# Mutating a nanobody against a bacterial RNA helicase

The target is a bacterial RNA helicase, or possibly one domain of it.

Target sequence: MKPNDVAAWMLALIEREGCLYQDDVVDYLVKQDAEELLRENADGNLVVGTQVLTAFRKLTESDVVWVKPDRYWRFRVAEDEPGREARG

Starting nanobody: QVQLVESGGGVVQPGRSLRLSCAASGFILSEEFDGWYRQAPGKQRELVASIFLRSGLTNYADSVKGRFTISRDNSKNTMYLQMNSLKPEDTAVYYCATLLFEDGDLKFYWGQGTQVTVSS

Folding the sequences together gives this model.
Amino acid sequence: MKPNDVAAWMLALIEREGCLYQDDVVDYLVKQDAEELLRENADGNLVVGTQVLTAFRKLTESDVVWVKPDRYWRFRVAEDEPGREARG
Amino acid sequence: QVQLVESGGGVVQPGRSLRLSCAASGFILSEEFDGWYRQAPGKQRELVASIFLRSGLTNYADSVKGRFTISRDNSKNTMYLQMNSLKPEDTAVYYCATLLFEDGDLKFYWGQGTQVTVSS
Repeated sequence: MKPNDVAAWMLALIEREGCLYQDDVVDYLVKQDAEELLRENADGNLVVGTQVLTAFRKLTESDVVWVKPDRYWRFRVAEDEPGREARG
Repeated sequence: QVQLVESGGGVVQPGRSLRLSCAASGFILSEEFDGWYRQAPGKQRELVASIFLRSGLTNYADSVKGRFTISRDNSKNTMYLQMNSLKPEDTAVYYCATLLFEDGDLKFYWGQGTQVTVSS
């Protein structure tokens, strides 16, 4: 499974469900035996790796934001501040 | 019986155009993701063009921007790839793909591929 395939899957799931939690992406990649696309963060937890995130940012540009407190992605709304991160 | 069937490939001279078609049978094409991929001999398969109809996004590989256009005709349950100004480096087997929601998850479905050869 290639980073671009995962990125397309992520965006398609956001389109369908409205949001996508990082933990669900991690679980998906484990189930697909694609753990090379994961990385460990400083706390030792599995998170989505850089190759996938780079591909995802290229697909989504400014249209999708990362909601940091809750650790999910969703489409941008007019109330969001500029940039790829949102507080809620 | 879910099936994607590509057509429209062939041998053409550089600078010419081809239009690839991908007809879906047994299901309705996804509004979440439809895409065209290609694989040249000895290379990894790459995403060439994608359409996310529900969000209105389209994306292209840098090597094909301005030359290729992905589109979709819902009345025919078919997606297309218009390939203009073809170059020898576009030579590859082209595959269409879609994501279908099954058993609580989105799953990839692929066509069998159609050969495009750009040669004088």

The site is mostly helical, with hydrophobic target residues A8, W9, L11, A12 and L13 among charged D5, E15, R16 and E17. Numbering is sequential along each chain, not by an antibody scheme.

All structures and binding effects here come from computation, not measurement. Each round mutates the baseline, the best design so far, and only predicted improvements carry forward.

## Round 1: F33I

Binder F33, in CDR1, rests against target A8. With isoleucine, predicted affinity is far lower than the baseline's. No reliable pose emerges; perhaps the smaller, branched side chain cannot fill the ring's space.

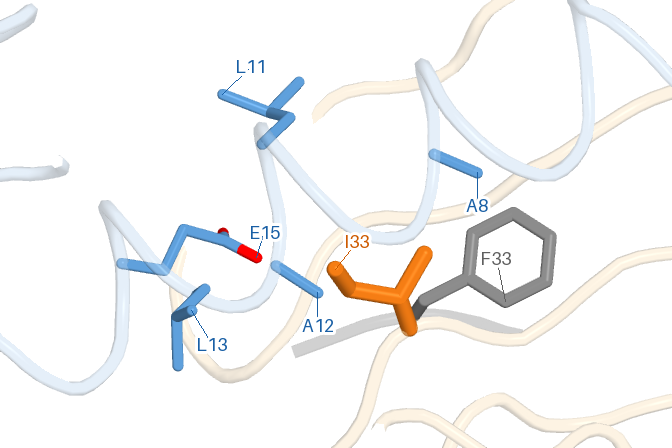
F33I overlaid on the baseline pose near target A8 and A12, with the old side chain gray, the new orange and target residues blue. Throughout, dashed lines are the polar contacts of just the one model drawn; the description keeps to bonds found in a majority of the models.

## Round 2: F108V

In CDR3, F108 lies against target M1 and D5. The valine variant looks like a far worse binder in the model. Its placement is uncertain, and valine may be too short to reach these residues.

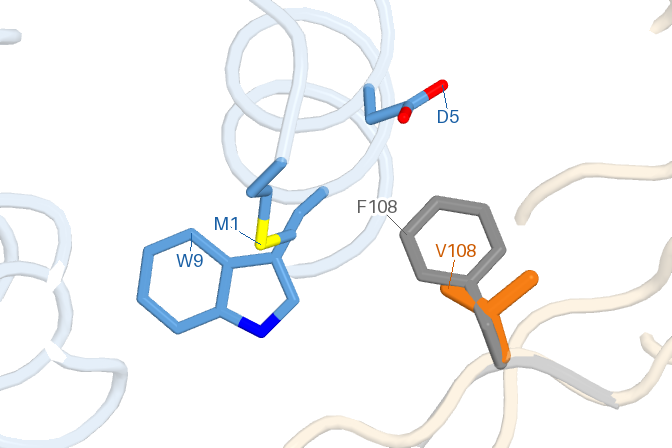
F108V overlaid on the baseline pose near target M1, D5 and W9.

## Round 3: F101Y, D105E, K107I, F108W

Within CDR3, F101 touches target R16, D105 grazes target W9 and Y28, K107 has no lasting contact, and F108 meets target M1 and D5. Were the binder to take on all four mutations, predicted binding would improve. This becomes the baseline.

Y101 keeps its packing and hydrogen-bonds to target E17, while the longer E105 forms a salt bridge with target K31. W108 covers target D5, I107 stays uninvolved, and unchanged L106 gains target W9. The new polar contacts plausibly help, but no mutation is isolated.

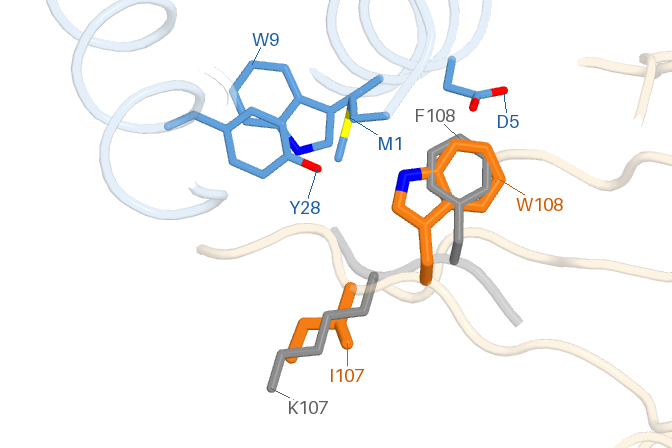
F108W and K107I with target M1, D5, W9 and Y28.

## Round 4: S55K, Y101E, L106R

S55, in CDR2, hydrogen-bonds to target E15; Y101 engages target R16 and E17; and L106, in CDR3, covers target W9, A12 and L13. Predicted affinity falls sharply. No dependable pose remains, possibly because arginine meets a hydrophobic patch and glutamate faces acidic target E17.

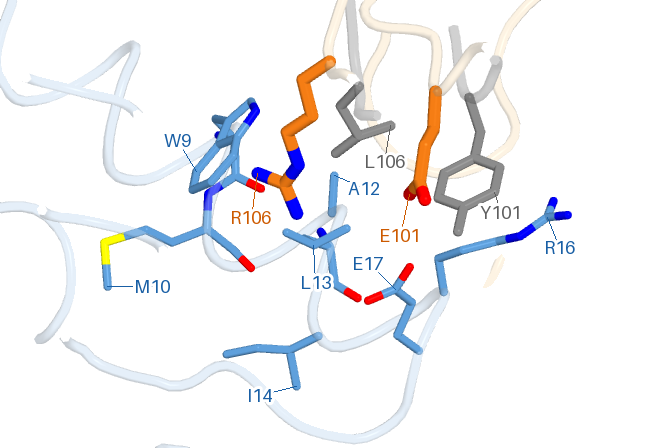
Y101E and L106R overlaid on the baseline pose near target W9, L13, R16 and E17.

## Round 5: F52Y, L57R, L99E

In CDR2, F52 nestles among target A8, L11, A12, E15 and L59, while L57 brushes target L11 and L59. L99, in CDR3, touches target W9. The variant is modelled as a much worse binder, with no clear pose. Burying glutamate against tryptophan could be costly, although this round cannot separate the three mutations.

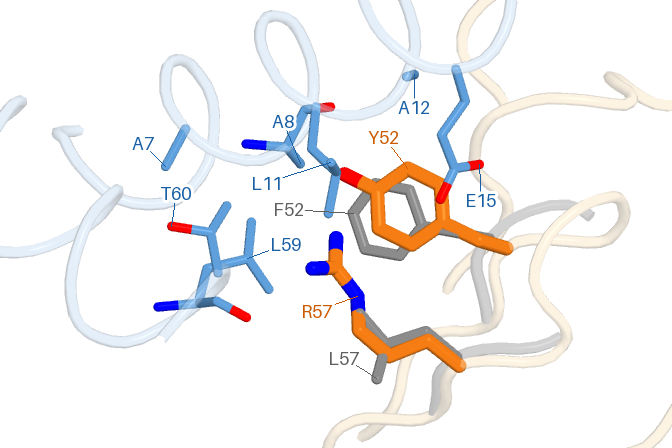
F52Y and L57R overlaid on the baseline pose near target L11, E15 and L59.

## Round 6: R54S, S55Y, Y101A

R54, in CDR2, lies against target E15 and like-charged R16. Binder S55 and Y101 hydrogen-bond to target E15 and E17, respectively. Adopting these mutations would bring a predicted loss of binding.

The pose changes: A101 contacts target R39, G49, T50 and L53, S54 skims target Q51, and Y55 lacks a steady partner. Losing the original hydrogen bonds may outweigh any relief of repulsion.

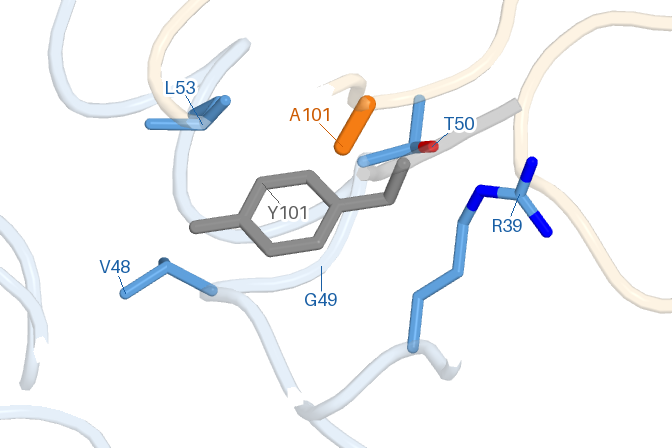
Y101A near target R39, T50 and L53, with the old binder overlaid on the new pose.

## Round 7: F52M

Binder F52 sits on the patch around target L11 and A12. With methionine, computed affinity is far below the baseline's. No convincing pose appears, suggesting that a flexible hydrophobic chain cannot replace a flat ring here.

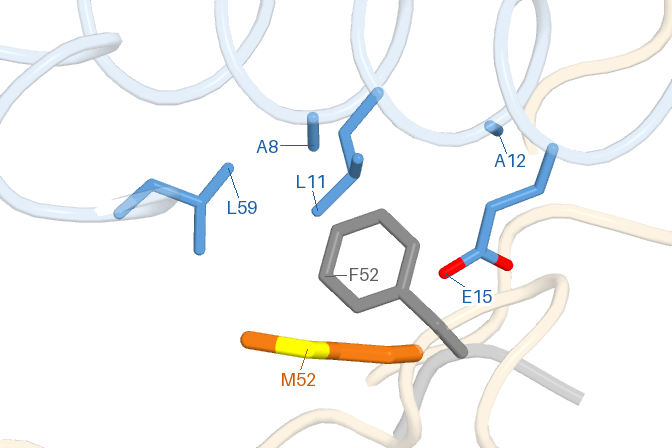
F52M overlaid on the baseline pose near target A8, L11 and A12.

## Round 8: E32Y, F52W, G104K

E32, in CDR1, forms a salt bridge with target R16, F52 covers the target's L11 patch, and G104, in CDR3, scarcely reaches target E17. The variant looks far weaker in the prediction and has no trustworthy pose. A lost salt bridge or an oversized ring could be responsible.

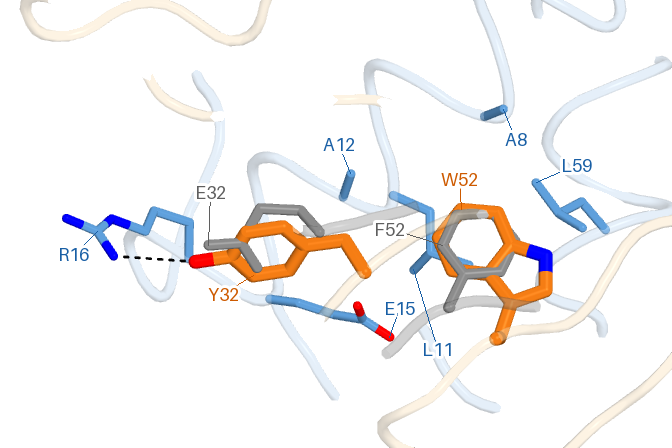
F52W and E32Y with target L11, A12, E15 and R16.

## Round 9: L57R

Binder L57 only brushes target L11 and L59. Were it arginine, predicted binding would improve, so L57R joins the baseline.

R57 lies along target L11 and forms salt bridges with target E15 and D63, while binder S30 gains a hydrogen bond to target R16. Arginine's long stem and charged tip seem suited to this hydrophobic patch with acidic edges. Round 5's loss therefore probably involves its other mutations.

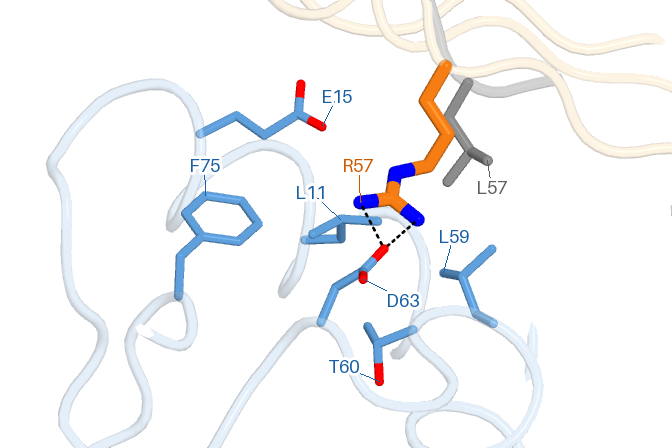
L57R with target L11, E15 and D63.

## Round 10: E32T, F52P, R57K, L106F

Binder E32 and R57 supply salt bridges, while F52 and L106 both touch target A12. Predicted affinity drops steeply, leaving no credible pose. Proline removes the ring and may distort the backbone, but any of the four could contribute.

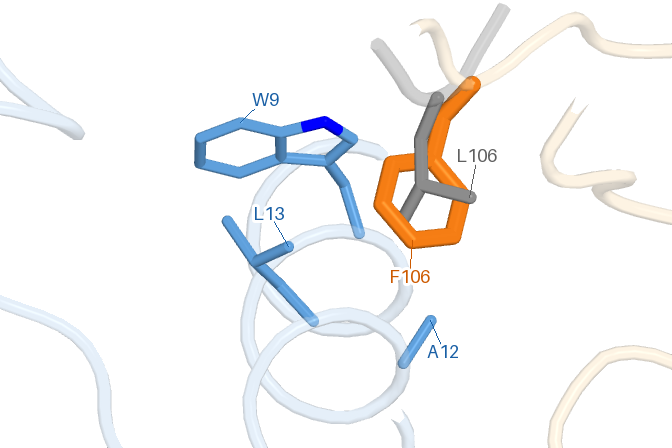
L106F with target W9, A12 and L13.

## Round 11: R57L, Y101F, W108F

These mutations restore starting residues where R57 pairs with target E15 and D63, Y101 bonds to target E17, and W108 covers target D5 and A8. The variant is modelled as a far worse binder.

L57 makes only glancing contacts, F101 keeps target R16 but loses the hydrogen bond, and F108 meets target M1 and D5. Binder S30 also loses its bond to target R16, and L106 its packing against target W9. The missing polar contacts likely matter collectively.

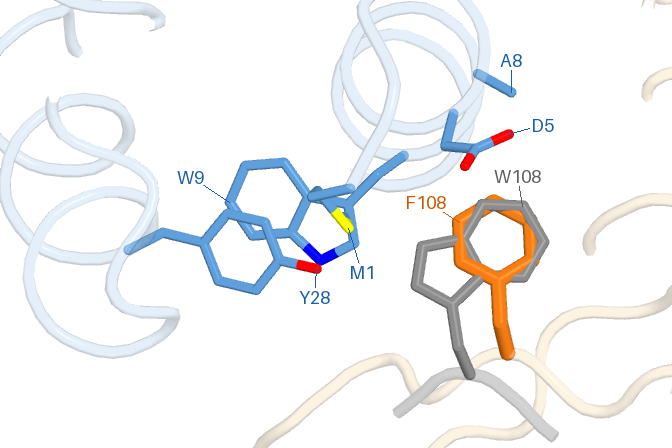
W108F with target M1, D5 and A8.

## Round 12: L106F

Binder L106 covers target W9, A12 and L13, and its backbone hydrogen-bonds to that tryptophan. Phenylalanine alone would cause a large loss of predicted binding.

F106 touches the same residues without the hydrogen bond, and target R16 loses its bond to binder S30 and its packing with binder E32. The bulkier ring may push the surfaces out of register.

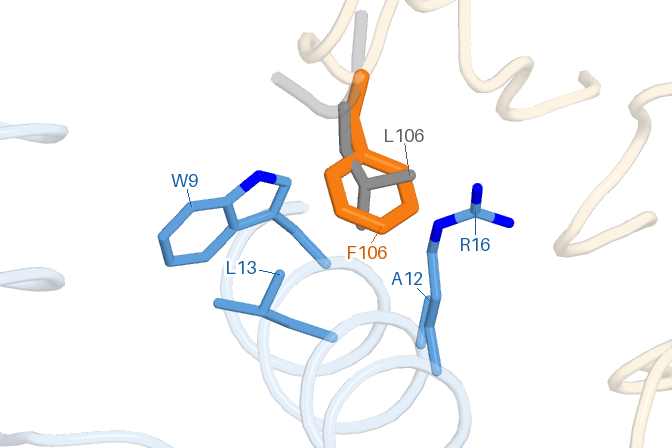
L106F with target W9, A12, L13 and R16.

## Round 13: E31I, F52Y, L100I

Neither E31 in CDR1 nor L100 in CDR3 steadily contacts the target, whereas F52 occupies the target's L11 patch. Predicted affinity is higher, and all three mutations enter the baseline.

Y52 retains target A8, L11, A12 and E15 but loses L59, and neither isoleucine finds a partner. The contacts do not explain the gain, though tyrosine is evidently tolerated.

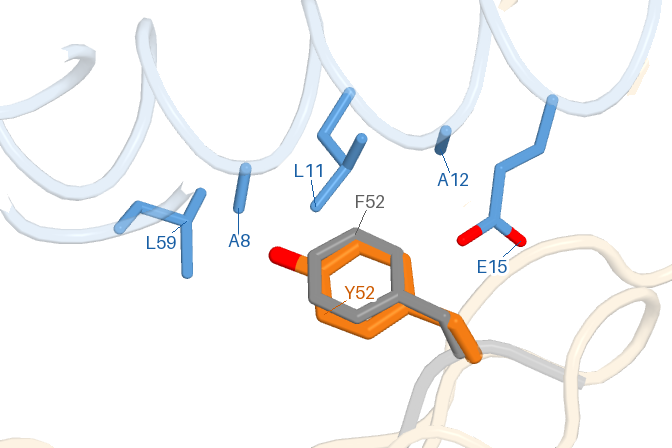
F52Y with target A8, L11, A12, E15 and L59.

## Round 14: T58I

T58, in CDR2, has no stable target contact. In the model, the variant looks neither better nor worse, so the baseline keeps threonine. I58 also lacks a partner, which probably explains the indifference.

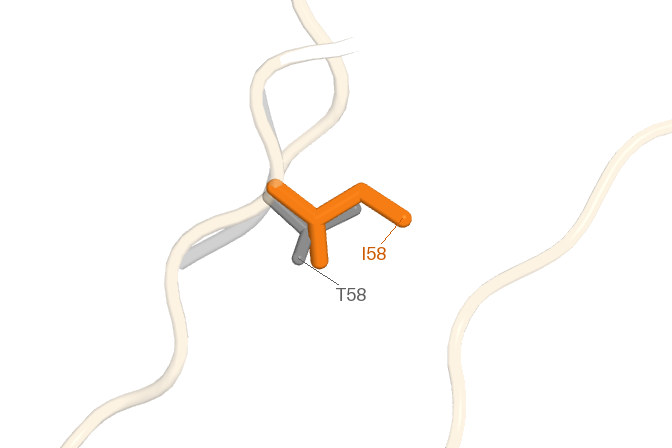
T58I, with no target residue close enough to draw.

## Round 15: Y52R, R57Y, Y101L

Binder Y52 covers the target's L11 patch, R57 pairs with target D63, and Y101 engages target R16 and E17. Taking on these mutations would greatly weaken predicted binding. The pose is unresolved, perhaps because charge enters a largely hydrophobic patch while polar partners disappear.

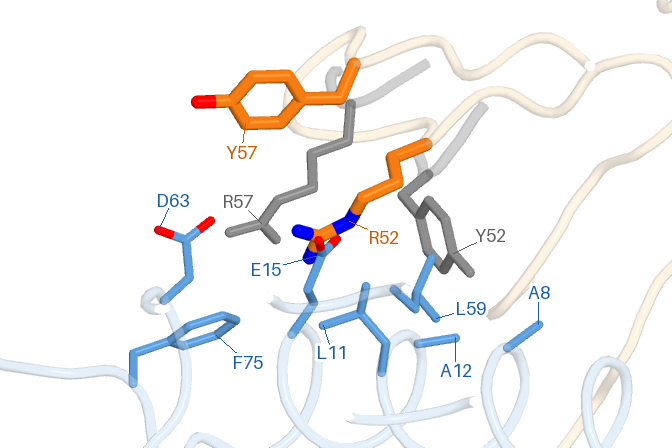
Y52R and R57Y overlaid on the baseline pose near target L11, E15 and D63.

## Round 16: Y52H

Binder Y52 contacts target A8, L11, A12 and E15. With histidine, computed affinity is lower.

H52 keeps those neighbours and hydrogen-bonds to the backbone of target A8, while framework Y37 bonds to target D5. However, CDR3 loses its polar links to target W9, E17 and K31. The smaller ring may shift the binder, giving up more than it gains.

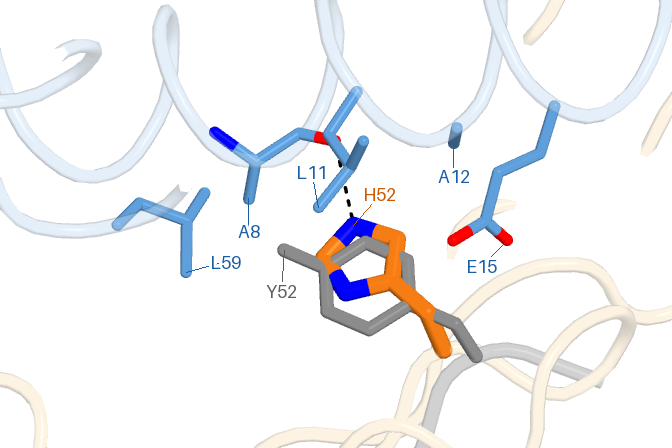
Y52H with target A8, L11, A12 and E15.

## Round 17: Y52V, S55I, Y101N, L106M

Binder Y52 and L106 cover the target's hydrophobic face, while S55 and Y101 bond to target E15 and E17. The variant looks like a far poorer binder in the prediction. It cannot be placed reliably, plausibly because packing and hydrogen bonding suffer together.

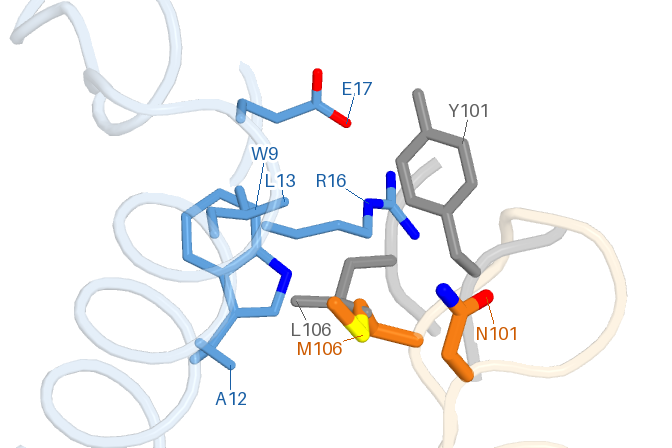
L106M and Y101N overlaid on the baseline pose near target W9, L13, R16 and E17.

## The final design and what the target wants

The best design comes from round 13 and carries E31I, F52Y, L57R, L100I, F101Y, D105E, K107I and F108W. It is predicted to bind far better than the start, with a confidently modelled interface.

Final sequence: QVQLVESGGGVVQPGRSLRLSCAASGFILSIEFDGWYRQAPGKQRELVASIYLRSGRTNYADSVKGRFTISRDNSKNTMYLQMNSLKPEDTAVYYCATLIYEDGELIWYWGQGTQVTVSS

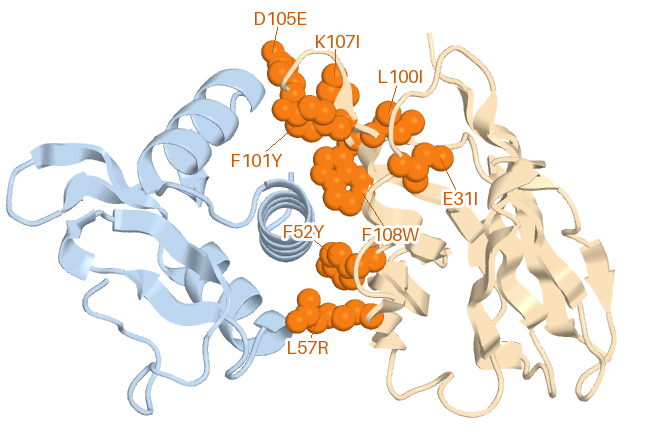
The final complex, with the target pale blue, the binder pale orange and mutated side chains as orange spheres.

The predictions favor a closely fitted hydrophobic centre: phenylalanine or tyrosine at binder position 52, leucine at 106, and aromatic rings at 33 and 108. Binder L99 adds packing against target W9, though it is never tested alone.

Around that centre, they favor complementary polar groups. Binder R57, near target E15 and D63, has the clearest support. Evidence for binder E32, S55, Y101 and E105, facing target R16, E15, E17 and K31 respectively, comes only from combined mutations.

They disfavor small branched residues at binder positions 33 and 108, methionine or histidine at 52, phenylalanine at 106, and probably any charge buried against the target's hydrophobic face.